Designing a nanobody against a Uma2 family endonuclease

A loop phenylalanine, followed directly by a proline, marks this site on a Uma2 family endonuclease from Nostocales. All structures and binding effects here are predictions from computer models, not measurements.

Target: MEYSHSSFNKDLEVKHQVYAAAIIPEYWLINLRTLELMVFRFPTGVGFQSREVFKDGEIRSLAFPDVDISVERLLGI

Starting nanobody: QVQLVESGGGVVQAGGSLRLSCAASGSISSNSIWAWYRQAPGNVRRLVAAIQSSGSYPNYEDSVRGRFTISRDNAENTVSLQMNSLKPEDTAIYYCNVLQSGTSYRGGDSSWGQGTQVTVSS

The two are predicted to dock like this:
Amino acid sequence: MEYSHSSFNKDLEVKHQVYAAAIIPEYWLINLRTLELMVFRFPTGVGFQSREVFKDGEIRSLAFPDVDISVERLLGI
Amino acid sequence: QVQLVESGGGVVQAGGSLRLSCAASGSISSNSIWAWYRQAPGNVRRLVAAIQSSGSYPNYEDSVRGRFTISRDNAENTVSLQMNSLKPEDTAIYYCNVLQSGTSYRGGDSSWGQGTQVTVSS
């Protein structure tokens, strides 16, 4: 159903938009179905050279290097 | 381990200019991001500008876009930040950093220098 997918996709889009607006050399995608955080770094004009996938633990963005972000909290688990 | 030394800070009046420089020692990959951060009193350290080691894809925080210019010198293993039209809100300790291919996304020790103080008086 588009509305229930829209609820999960809306949460993903909001978090994606926040991090994309704060950091151009890095952006984050959250897949709520697989419960994974994808982080892209090192833009090349056509994409990113680095892609990493996380399921748990703490991560730091390029924009705020001293701030720990819980991957589980981002994923709602 | 990479060591970083920031320089070029000082006290200037609003509207003035400063040029910061950061020298890195150690082995740095060709696929790295060089960045300037700043930390104002009472705030966390945050990204100001970033550029790839090739000199491509400069990126700026909105509040400094059009006033600051980040540049790379691969031959000298340095990154610079030209700061024009300085404002009191630009007052902070400025740090450089290098994010290299293979750097942990999960944190761990970043090699931060001591930074260089920039103070902009009205």

Numbering is sequential along each chain, without antibody conventions. Each trial alters the nanobody and is compared with the working design, the best so far.

1. Problem: What do S101V and Y105H do in CDR3? Solution: The pair is disfavored by the calculation. Ser101 only grazes target Phe42, but Tyr105 lies against target Val39, Arg41, Glu52, Phe54 and Ile59, and hydrogen-bonds to Ser50 and Arg60. Histidine may cover this patch poorly, though the variant cannot be placed reliably.

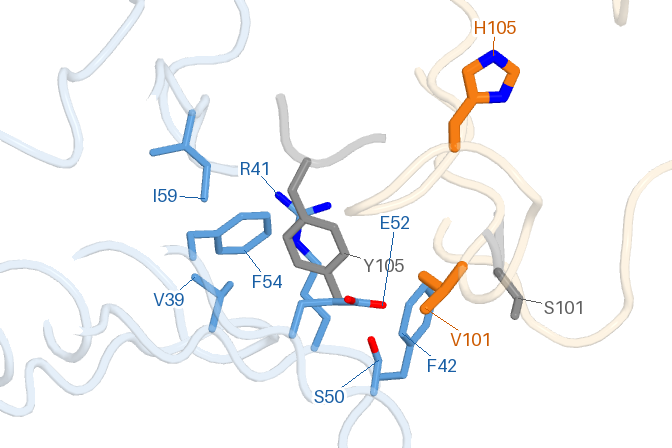
Y105H and S101V overlaid on the earlier pose near target Phe42 and Phe54, with old side chains gray, new ones orange and target residues blue. Each close-up shows one of several predicted models, with close polar atoms joined by dashes; a bond that most other predictions lack is treated as absent in the text.

2. Problem: How do N31I in CDR1 and R106F in CDR3 fare? Solution: They bring a predicted loss. Asn31 hydrogen-bonds to target Gln49, and Arg106 forms a salt bridge with target Asp56. Neither hydrophobic substitute can do the same, a plausible cause, although the new pose is uncertain.

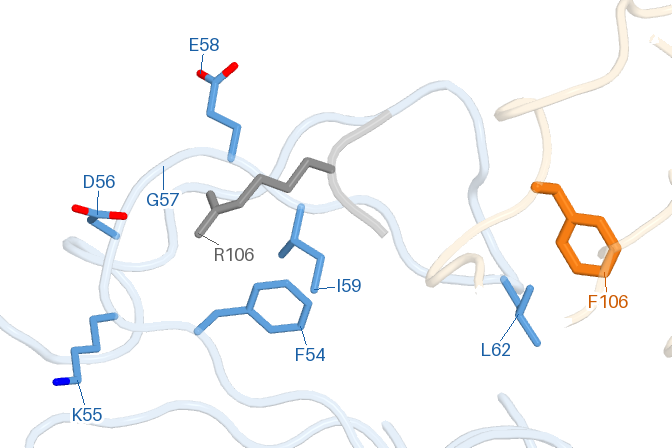
R106F overlaid on the earlier pose near target Phe54 and Asp56.

3. Problem: What follows from L99F and Y105R in CDR3? Solution: The score is essentially unchanged. Phe99 keeps leucine's contact with target Leu62 and adds Arg41 and Phe42, while Arg105 holds none of tyrosine's partners. Gains and losses may cancel, and the working design stays.

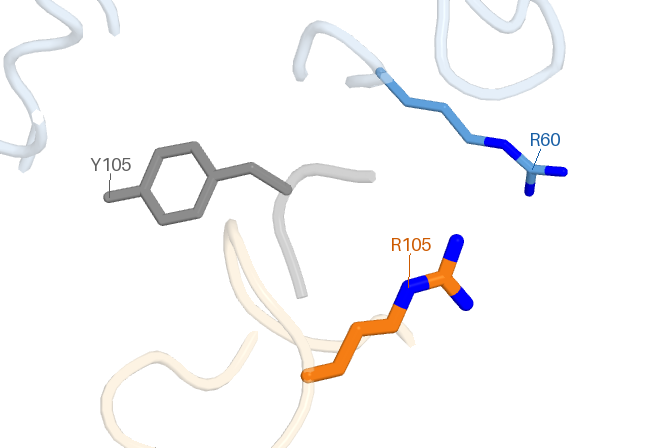
Y105R near target Arg60, with the old binder overlaid on the new pose.

4. Problem: What about I33K in CDR1 with Y105S? Solution: This variant is expected to be a much weaker binder. Lysine puts a charge where Ile33 meets target Phe42, and serine removes Tyr105's broad ring. Either could be responsible, and no dependable pose emerges.

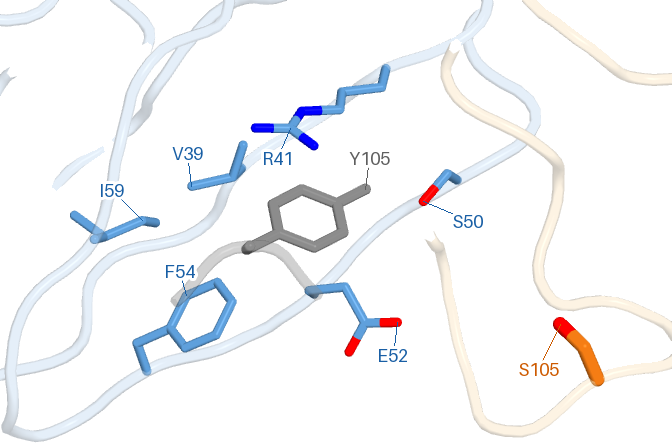
Y105S overlaid on the earlier pose near target Arg41, Phe54 and Ile59.

5. Problem: How do Y57F in CDR2 and S104G in CDR3 compare? Solution: The pair is superior by the score and enters the working design. Phe57 gives up tyrosine's hydrogen bond to the backbone of target Thr44, but still rests on that residue and adds Ile23. Gly104 makes a backbone hydrogen bond to target Arg41, where serine had no lasting contact. Either replacement may contribute.

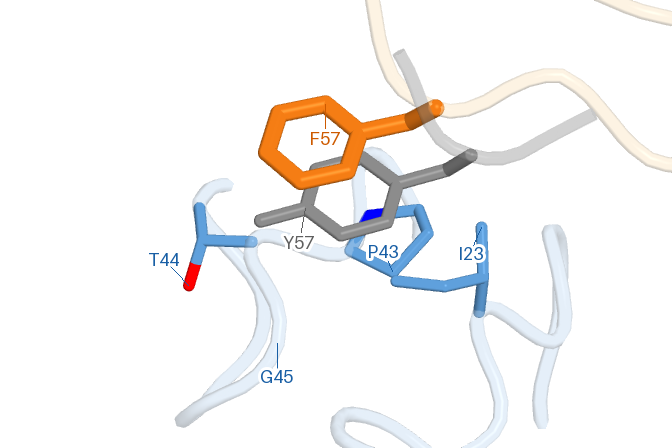
Y57F near target Ile23 and Thr44.

6. Problem: What does I33M do alone? Solution: It gives a predicted gain and is kept. Methionine retains isoleucine's contact with target Phe42 and also reaches Pro25, although binder Asn31 slips from Phe42. A longer, flexible nonpolar chain seems to suit this surface.

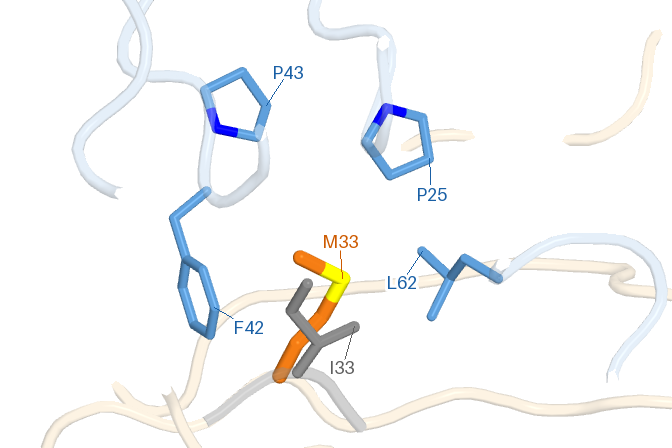
I33M near target Pro25 and Phe42.

7. Problem: What happens with S101L and Y105Q? Solution: The calculation strongly disfavors them. Leu101 adds target Ser50 to serine's Phe42 contact, but Gln105 merely brushes target Glu52, abandoning tyrosine's patch. That lost packing is a likely cause, though the replacements are not separated.

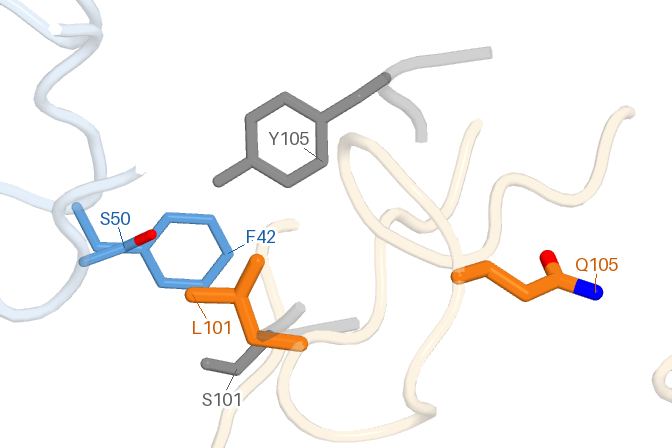
Y105Q and S101L near target Phe42 and Ser50, with the old binder overlaid on the new pose.

8. Problem: What is the effect of N31P? Solution: The prediction stays level. Proline sits against target Phe42, which asparagine now hardly reaches, while binder Asn59 loses target Ile23. The replacement is set aside.

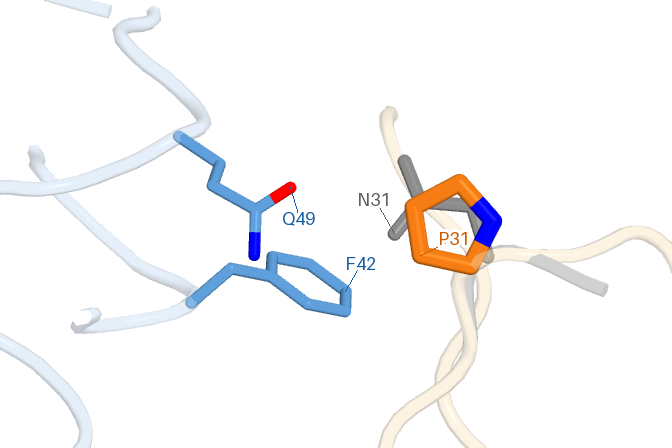
N31P near target Phe42 and Gln49.

9. Problem: How does L99V fare? Solution: It ties by the score and is not kept. The shorter valine loses target Arg41 but holds Leu62, which binder Met33 now also touches. This position appears tolerant of size.

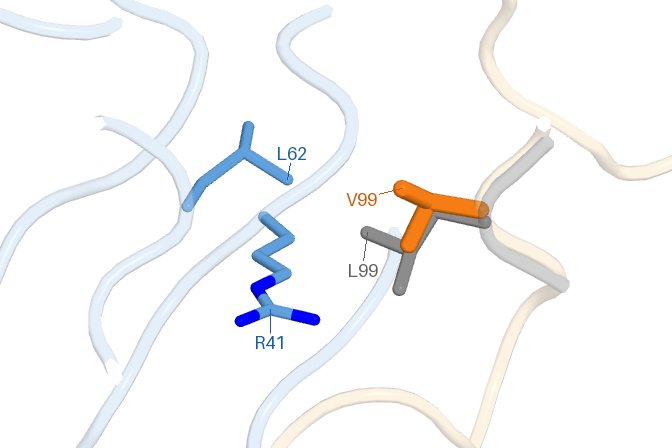
L99V near target Arg41 and Leu62.

10. Problem: What does G104I do? Solution: The variant is inferior by the score. Glycine's backbone hydrogen bond to target Arg41 gives way to a glancing contact. A branched side chain may restrict the shapes CDR3 can take here.

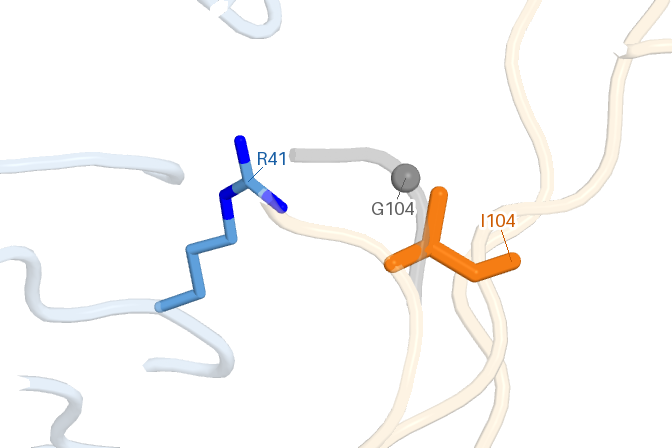
G104I near target Arg41.

11. Problem: What comes of N31P with S101M? Solution: The variant is expected to be a stronger binder and becomes the working design. Pro31 settles on target Phe42, and Met101 extends serine's Phe42 contact to Gln49 and Ser50. Binder Gln52 also gains a hydrogen bond to target Gln49. Since N31P alone is neutral, methionine's reach probably supplies the gain, perhaps with proline's help.

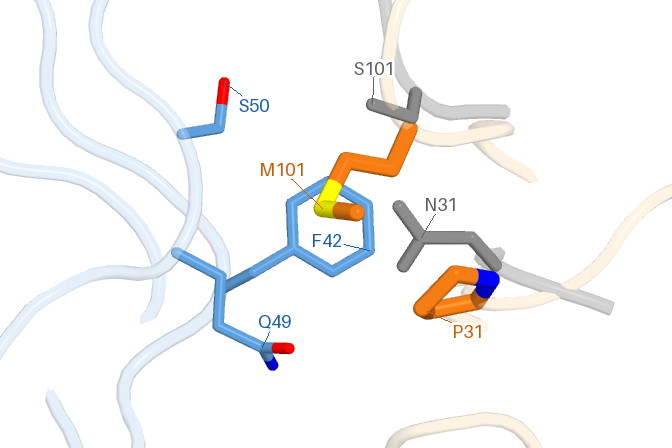
S101M and N31P near target Phe42, Gln49 and Ser50.

12. Problem: Does D109G in CDR3 alter the prediction? Solution: The calculation is indifferent. Neither aspartate nor glycine makes lasting contact with the target, so this charge seems unimportant. Asp109 stays.

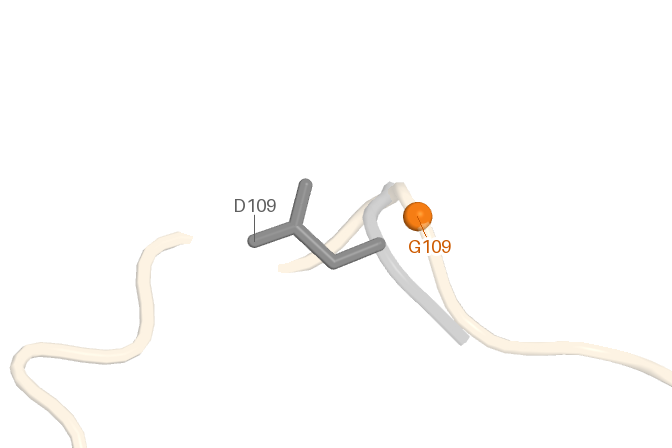
D109G, with no target residue close enough to draw.

13. Problem: What about S110H, next along the loop? Solution: There is no clear predicted change. Histidine reaches target Pro65, whereas serine has no stable partner, but binder Met33 loses target Pro25. These may offset each other, and Ser110 stays.

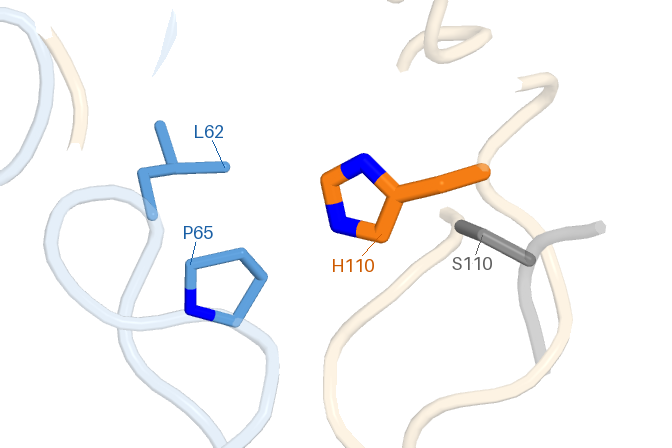
S110H near target Leu62 and Pro65.

14. Problem: How do P31L and G104R fare together? Solution: The result is a large predicted loss. Leu31 meets target Phe42 as proline does, and Arg104 forms a salt bridge with target Glu52, where glycine now has no regular partner. These contacts do not explain the loss; altered loop shape might.

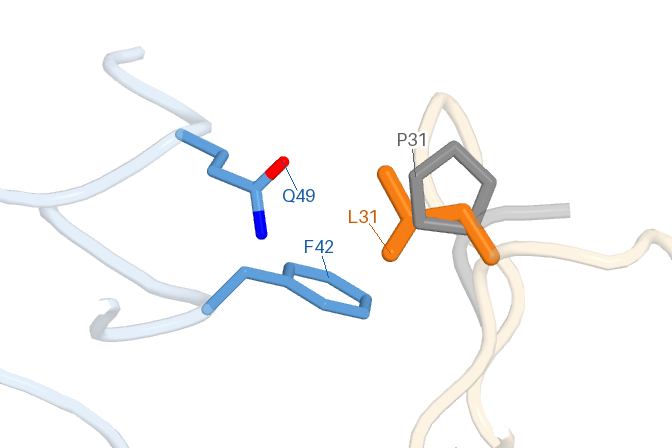
P31L near target Phe42 and Gln49.

15. Problem: What follows from P58F and N59L in CDR2? Solution: The pair is far inferior by the score. Pro58 only skims target Ile23, but Asn59 hydrogen-bonds to its backbone and lies against Ile23 and Pro25. Leucine's side chain cannot make that bond, and removing proline may loosen the loop. With no trustworthy pose, both remain conjectures.

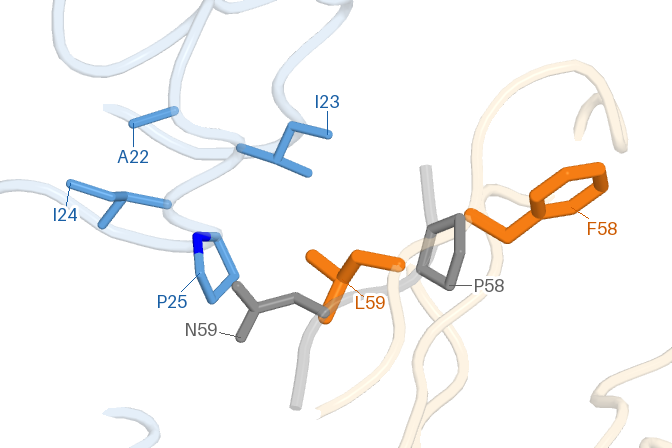
N59L and P58F overlaid on the earlier pose near target Ile23 and Pro25.

16. Problem: What do S32F in CDR1 and R106I do? Solution: A much weaker binder is expected. Phe32, like serine, scarcely meets target Phe42. Ile106 loses all of arginine's hold on the target: the Asp56 salt bridge, packing against Phe54 and Ile59, and hydrogen bonds to the backbone of Asp56, Glu58 and Arg60. This probably drives the loss, though S32F may contribute.

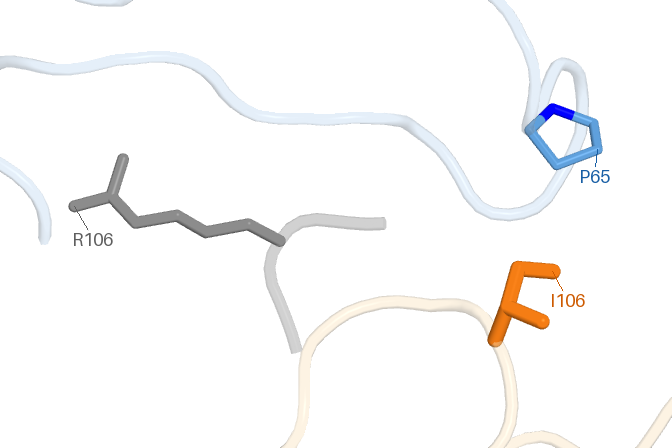
R106I with target Pro65, the old binder overlaid on the new pose.

The best design overall comes from trial 11 and carries N31P, I33M, Y57F, S101M and S104G. The calculation strongly favors it over the start, with moderate confidence in its interface.

Final nanobody: QVQLVESGGGVVQAGGSLRLSCAASGSISSPSMWAWYRQAPGNVRRLVAAIQSSGSFPNYEDSVRGRFTISRDNAENTVSLQMNSLKPEDTAIYYCNVLQMGTGYRGGDSSWGQGTQVTVSS

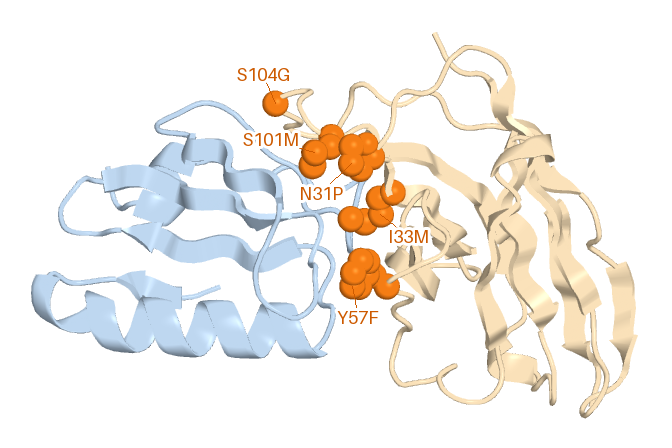
The final complex, target pale blue and binder pale orange, with side chains that differ from the start as orange spheres.

The predictions favor surrounding target Phe42 with nonpolar side chains, particularly flexible methionines at binder positions 33 and 101, alongside Pro31 and Leu99. Near target Ile23, the favored design pairs the ring of binder Phe57 with the hydrogen-bonding amide of Asn59. In CDR3, it has glycine at 104 and a long, positive Arg106 facing target Asp56. Binder Tyr105 ends up contacting only target Arg41, yet no variant replacing it improves the prediction. The framework residues Tyr37, Val44, Arg45, Arg46, Leu47 and Trp112 cover the target from Leu62 to Asp66, but their importance is untested.

The predictions argue against bulk at binder position 104. More tentatively, since these replacements come only in pairs, they disfavor a charge at 33, hydrophobic substitutes at 59 or 106, and smaller polar residues at 105.